# Recognizing a mixed apolar and charged surface on NrdR

This site on the transcriptional repressor NrdR from Lentisphaera posed a problem of mixed chemistry. Its helices displayed aromatic and aliphatic side chains among charged residues of both signs, all of which a 63-residue minibinder had to accommodate.

Target sequence, possibly a single domain: MRCPECSNTSNKVLETRLSKDRNILRRRRQCNSCNTRFSTQEEMVRGDLMVIKSGGRKEDFNIQKVREGLQLALRKRPVGDDAINEAVENIKLSVSDRLDREVFSHEIGEMVMIELKRLDEVAYVRFASVYREFKDASEFIETIQSMQSVDYDSDQQ

Starting binder: GLQELLDEMRERIAEAEDLEPIHRALLYDVVRTIEEEGIEFTDEQIDELEDLFSLYMAADYFP

Here is the predicted structure of the unmutated complex.
């Protein structure tokens, strides 16, 4: 760990606390070179957690994809950043509690859906309807047209 | 308007490194189909197209 002021890696721990909610050690540290005090957090890292995609392909778990998905689903909704950050942490904890080294993409999607339903039912419905059903470009386009379709204009001659 | 959105969509699809190949192909096909068939959208449908596209681009993890 590097001091945020001088980049020296020698420091001492002044205080340690355990967060019961997250199983995280928080430490207050002091740089031995410049005496700057700073805080660090320590948690168990499941370093090789893989996501199994629908096609069988595997990739590293990326919490930022979860955050971006939540932010986009909640765009234009009355849900603030603090609530989104909480949802991200809930999903991160759920993934970390698993004993498996691998998690299916749809399992993460289900965790996202649970948080969206708690946060905003409109965003939940939008997310669920969009991502489960598309087979081709025609279906994607028809979904947009059906949401805003005004086929009735022909009756107003 | 719509063409400006389609141009942006194409750029974002090309720049996406984490997008699954099948999703990439789908989104390119959407852009191509709208342009080639001359499909018109209302302003509200254009907004929905942008929202739906953005959700599809960002959400690799689906139920």
């Amino acid at each position: 760990m590097r001091c945020p002021e001088c980049s020296n890696t020698s420091n001492k721990v002044l205080e340690t606390r355990l967060s019961k909610d997250r199983n995280i050690l928080r430490r207050r540290r002091q740089c031995n070179s410049c005496n700057t005090r700073f805080s660090t957090q320590e948690e168990m890292v499941r370093g090789d957690l893989m996501v199994i995609k629908s096609g069988g392909r595997k990739e590293d778990f990326n919490i930022q994809k979860v955050r971006e998905g939540l932010q986009l689903a909640l765009r234009k909704r009355p849900v603030g950043d603090d609530a989104i950050n909480e949802a991200v942490e809930n999903i991160k904890l759920s993934v970390s509690d698993r004993l498996d080294r691998e998690v299916f993409s749809h399992e993460i999607g289900e965790m996202v859906m649970i948080e969206l339903k708690r946060l905003d039912e409109v965003a939940y419905v939008r997310f669920a309807s969009v991502y489960r059903e598309f087979k081709d470009a025609s279906e994607f386009i028809e979904t947009i047209q059906s949401m805003q379709s005004v086929d009735y204009d022909s009756d107003q001659q | 308007g719509l063409q400006e959105l389609l141009d942006e969509m194409r750029e974002r699809i090309a720049e996406a490194e984490d997008l699954e190949p099948i999703h990439r192909a789908l989104l390119y096909d959407v852009v191509r189909t709208i342009e080639e068939e001359g499909i018109e959208f209302t302003d509200e449908q254009i907004d929905e197209l942008e929202d739906l596209f953005s959700l599809y681009m960002a959400a690799d993890y689906f139920p």

All structures and outcomes here were computed, not measured, and real binding may differ. Each variant was made from and compared with the best design so far, called the reference.

## 1. Phe53Tyr

Phe53Tyr left predicted affinity about level. Both rings, on binder helix 3, only grazed target Phe140, so the added hydroxyl probably had little to influence.

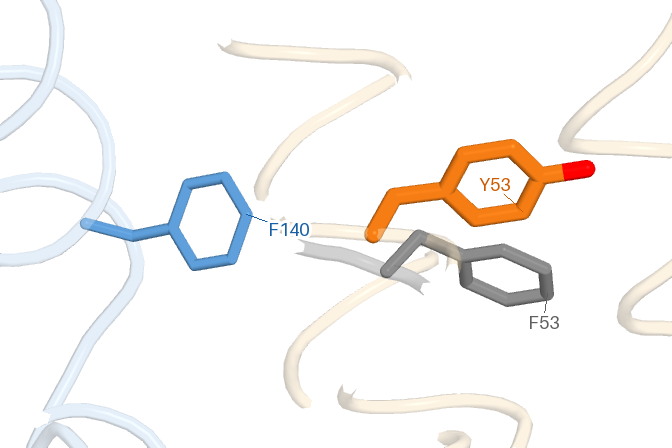
Phe53Tyr beside target Phe140, with the old side chain gray, the new one orange and the target blue. Each close-up shows one of several predicted models, with close polar atoms joined by dashes; the text goes by what most predictions agree on, which may be fewer bonds.

## 2. Pro63Arg

Relative to the reference, Pro63Arg was predicted to bind far better, and it was carried forward. The binder's terminal proline had scarcely reached target His106 and Phe127. Arginine packed against target Glu133 and formed a salt bridge with it, hydrogen-bonded to the backbone of target Val130, and made a backbone hydrogen bond to target Ser105.

Binder His23 also engaged Glu133, while some packing elsewhere was lost. The long, cationic side chain apparently turned a loose chain end into a polar anchor.

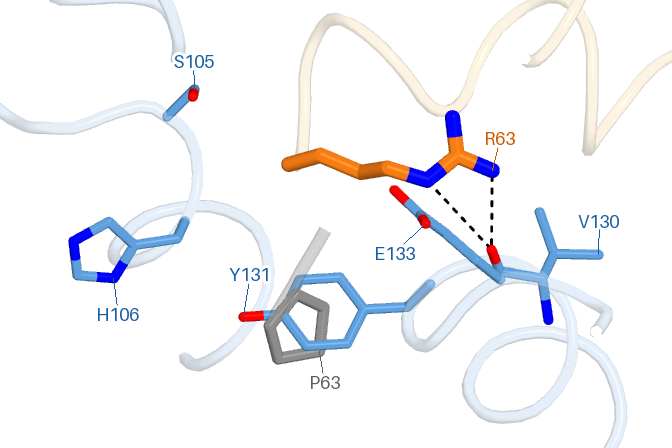
Pro63Arg, with the old binder laid onto the new pose, among target Ser105, His106, Val130, Tyr131 and Glu133.

## 3. Val30Ile

Modelled binding after Val30Ile appeared unchanged. On binder helix 2, both residues rested against target Ala137 and Phe140. The extra carbon seemed to fit but found no new partner.

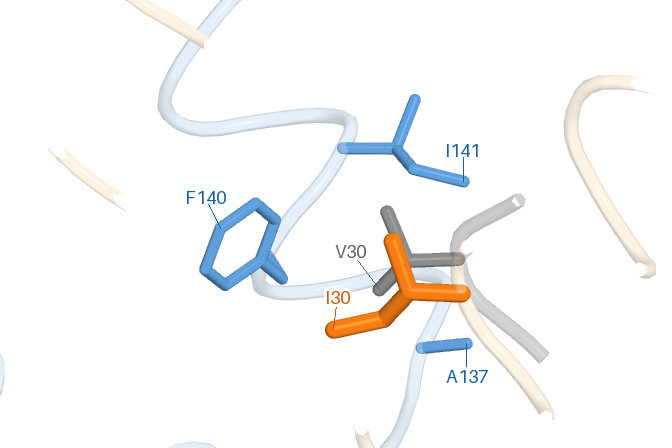
Val30Ile beside target Ala137, Phe140 and Ile141.

## 4. Val30Phe

Owing to Val30Phe, the complex was predicted to weaken greatly. The ring kept valine's partners and reached target Asp136, but binder Leu26 lost target Phe134 and binder Tyr56 lost target Phe140. Since isoleucine had been tolerated, the likely fault was a rigid ring too large to fit without disturbing its neighbors.

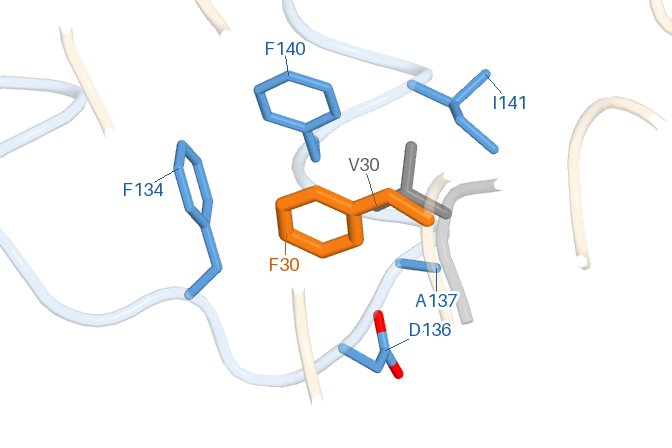
Val30Phe among target Phe134, Asp136, Ala137, Phe140 and Ile141.

## 5. Glu20Gln

The computed estimate was that Glu20Gln left binding much the same. Glutamate, in a binder loop, had formed a salt bridge with target Arg57, whereas neutral glutamine found no lasting partner. The ion pair may have been worth little, as is common where water competes for both charges.

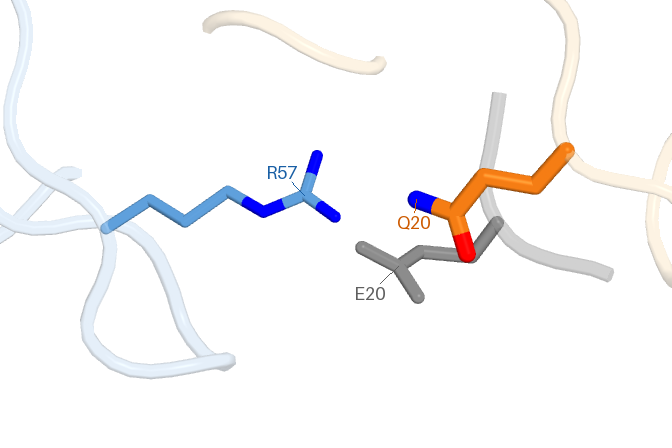
Glu20Gln beside target Arg57.

## 6. Ile34Tyr

Ile34Tyr registered a fall in predicted affinity. This helix 2 position still met target Ile141, but binder Ile39 lost that same partner, and binder Phe41 and Gln45 lost target Ile144. Despite gains elsewhere, the larger ring seemed to unsettle a closely fitted apolar cluster.

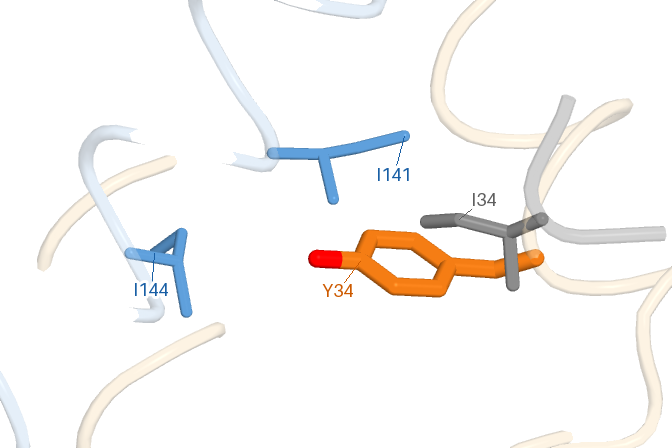
Ile34Tyr beside target Ile141 and Ile144.

## 7. Leu26Gln

Compared with the reference, Leu26Gln was expected to bind worse. Leucine, on binder helix 2, had lain against target Phe134 and Asp136, and glutamine retained only Phe134. A polar amide was presumably a poorer cover for that aromatic ring.

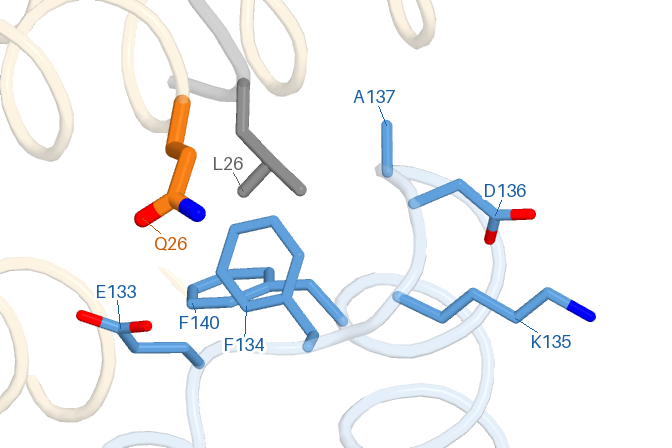
Leu26Gln near target Glu133 through Ala137 and Phe140.

## 8. Leu26Trp

Binding after Leu26Trp was reduced in the prediction. The indole kept leucine's partners and added target Ala137 and Phe140, yet binder Tyr56 lost Phe140 and binder Leu52 lost target Thr143. Wider contact at one position apparently came at the expense of packing by helix 3.

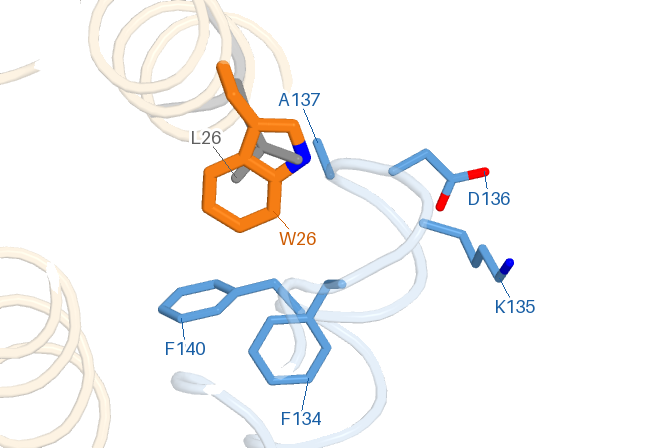
Leu26Trp near target Phe134 through Ala137 and Phe140.

## 9. Leu55Gly

With Leu55Gly, the modelled complex weakened. From binder helix 3, leucine had spanned target Leu72, Ala73, Arg126, Phe127 and Val130, while glycine merely brushed Leu72 and Val130. Removing the side chain probably left an apolar hollow unfilled, and glycine may also have destabilized the helix.

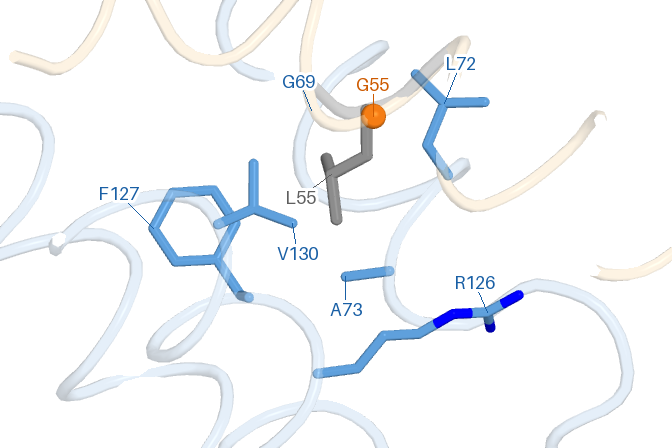
Leu55Gly among target Gly69, Leu72, Ala73, Arg126, Phe127 and Val130.

## 10. Glu44Asp

The expectation for Glu44Asp was essentially unchanged binding. Glutamate on binder helix 3 had made only glancing contact with target Met147, and aspartate leaned on target Tyr152 instead. The charge was conserved, and the new contact brought no evident benefit.

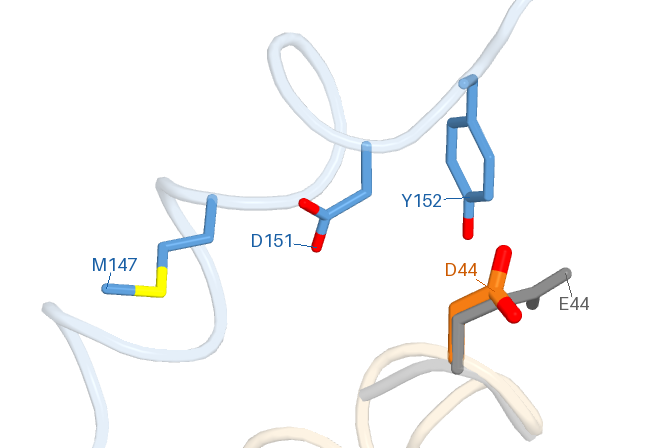
Glu44Asp beside target Met147, Asp151 and Tyr152.

## 11. Asp51Lys

Asp51Lys sent predicted affinity down. Aspartate on binder helix 3 had packed against target Arg75 and paired with its charge. Lysine gave up that salt bridge and placed a positive charge near target Arg126, suggesting an electrostatic mismatch with this basic patch. Binder His23 and Leu26 also lost contacts.

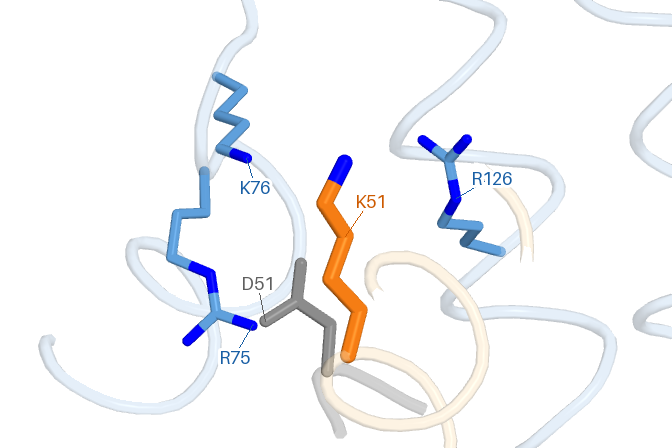
Asp51Lys beside target Arg75, Lys76 and Arg126.

## 12. Ser54Trp

Relative to the reference, Ser54Trp was predicted to bind about equally well. Serine on binder helix 3 had rested on target Leu72, which the much larger tryptophan hardly touched. The added apolar surface seemed to go unused.

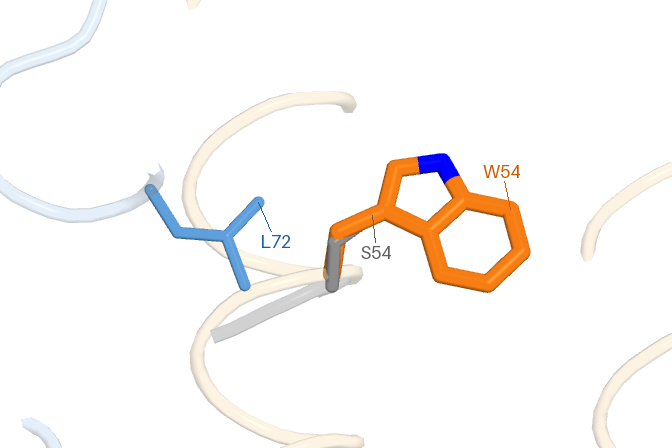
Binder mutation Ser54Trp beside target Leu72.

## 13. Leu26Ala

Computed binding after Leu26Ala appeared reduced. Alanine lost the contacts with target Phe134 and Asp136 and established no others. Together with glutamine and tryptophan, it suggested that this position needed both apolar character and intermediate size.

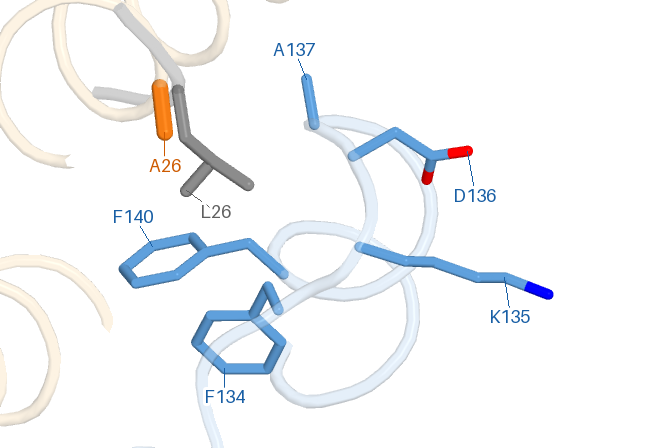
Leu26Ala near target Phe134 through Ala137 and Phe140.

## 14. Ala59Met

Owing to Ala59Met, the complex was predicted to strengthen, and this variant became the reference. Alanine, late in binder helix 3, had only just reached target Val130. Methionine settled against target Phe127, Val130 and Tyr131. Its flexible thioether chain, well suited to aromatic neighbors, probably filled space that alanine had left vacant.

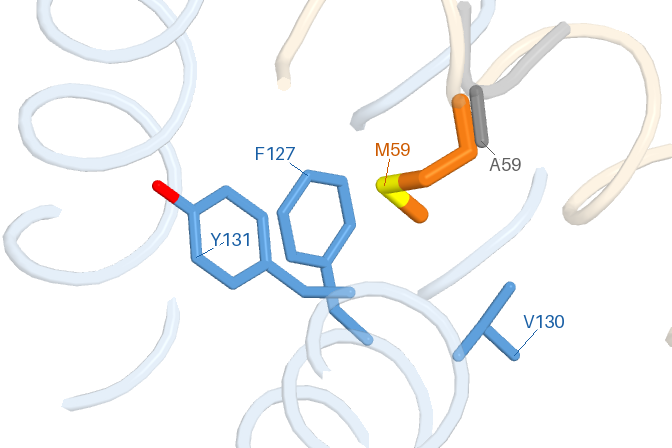
Ala59Met among target Phe127, Val130 and Tyr131.

## 15. Leu26Asp

The computed estimate was that Leu26Asp weakened binding severely. Aspartate still touched target Phe134 but no longer Asp136. A carboxylate is costly to dehydrate against a phenyl ring and may also have been repelled by Asp136, which would explain a larger penalty than the neutral replacements had paid.

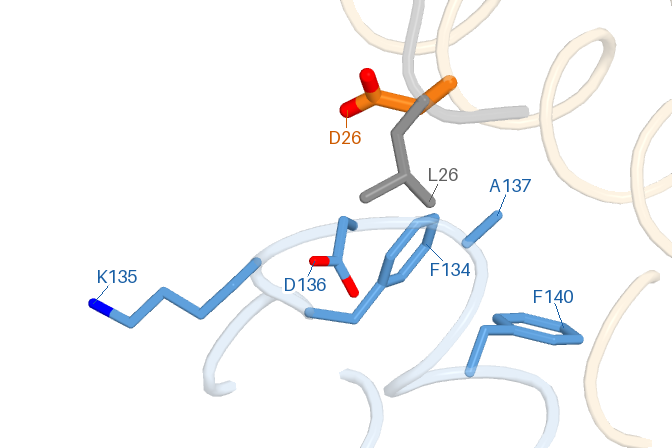
Leu26Asp near target Phe134 through Ala137 and Phe140.

## 16. Glu20Tyr

Glu20Tyr left predicted affinity roughly flat. In this reference, the loop glutamate only skimmed target Ser54 and Arg57, and tyrosine likewise skimmed target Lys53 and Ser54. Binder Asp60 and Arg63 lost their respective salt bridges to target Lys53 and Glu133 without apparent cost, a caution against relying on any single ion pair.

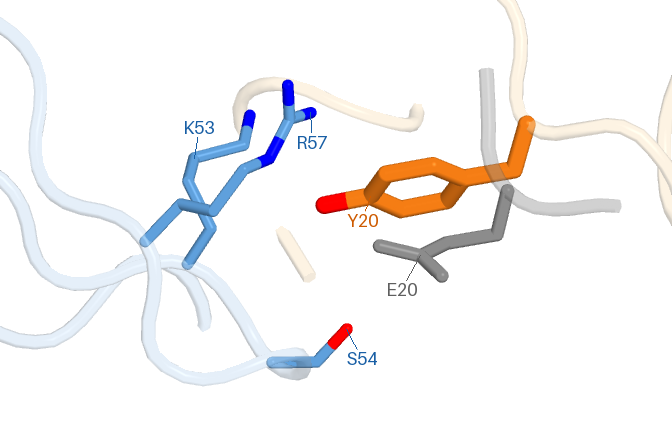
Glu20Tyr beside target Lys53, Ser54 and Arg57.

## 17. Arg63Leu

Against the reference, Arg63Leu was expected to bind worse. Leucine preserved the backbone hydrogen bond to target Ser105 and the packing against target Tyr131 and Glu133. It lost the Glu133 salt bridge and the hydrogen bonds to the target backbone at Val130 and Tyr131. Because Glu20Tyr had shed that bridge without penalty, the hydrogen bonds may have been an important part of arginine's advantage.

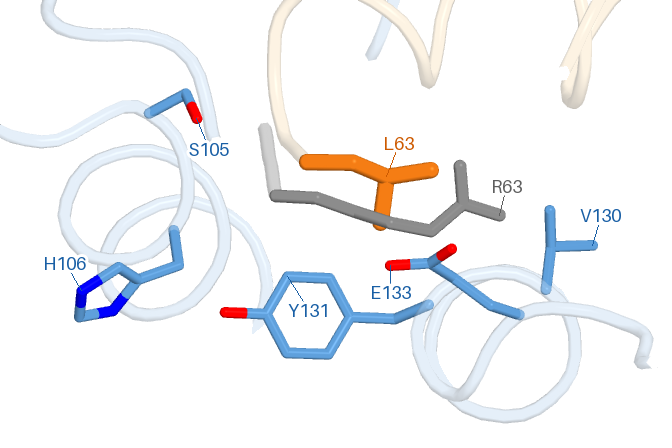
Arg63Leu among target Ser105, His106, Val130, Tyr131 and Glu133.

## The final design

The best design combined Pro63Arg and Ala59Met. It was predicted to bind far better than the starting binder, with a confidently modelled interface.

Final binder: GLQELLDEMRERIAEAEDLEPIHRALLYDVVRTIEEEGIEFTDEQIDELEDLFSLYMAMDYFR

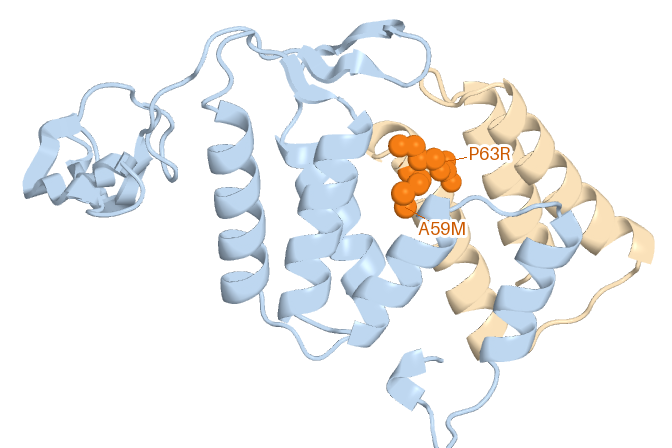
The final complex, with the target pale blue, the binder pale orange and the mutated side chains Met59 and Arg63 as orange spheres.

## What this target wanted from a binder

The predictions favored fitted apolar side chains: binder Leu55 and Met59 against target Phe127 and Val130, and, on helix 2, Leu26, valine or isoleucine at 30, and Ile34 along target Phe134, Phe140 and Ile141. Binder Leu52, Tyr56, Tyr61 and Phe62 also packed extensively, though they were never varied. Among polar groups, the predictions favored arginine at binder position 63, facing target Glu133 and the nearby backbone, and aspartate at 51, facing target Arg75.

They disfavored large aromatic rings at binder positions 26, 30 and 34, truncation at 26 or 55, polarity and especially negative charge at 26, and positive charge at 51. Binder positions 20, 44, 53 and 54 tolerated the mutations tried but gained nothing from them.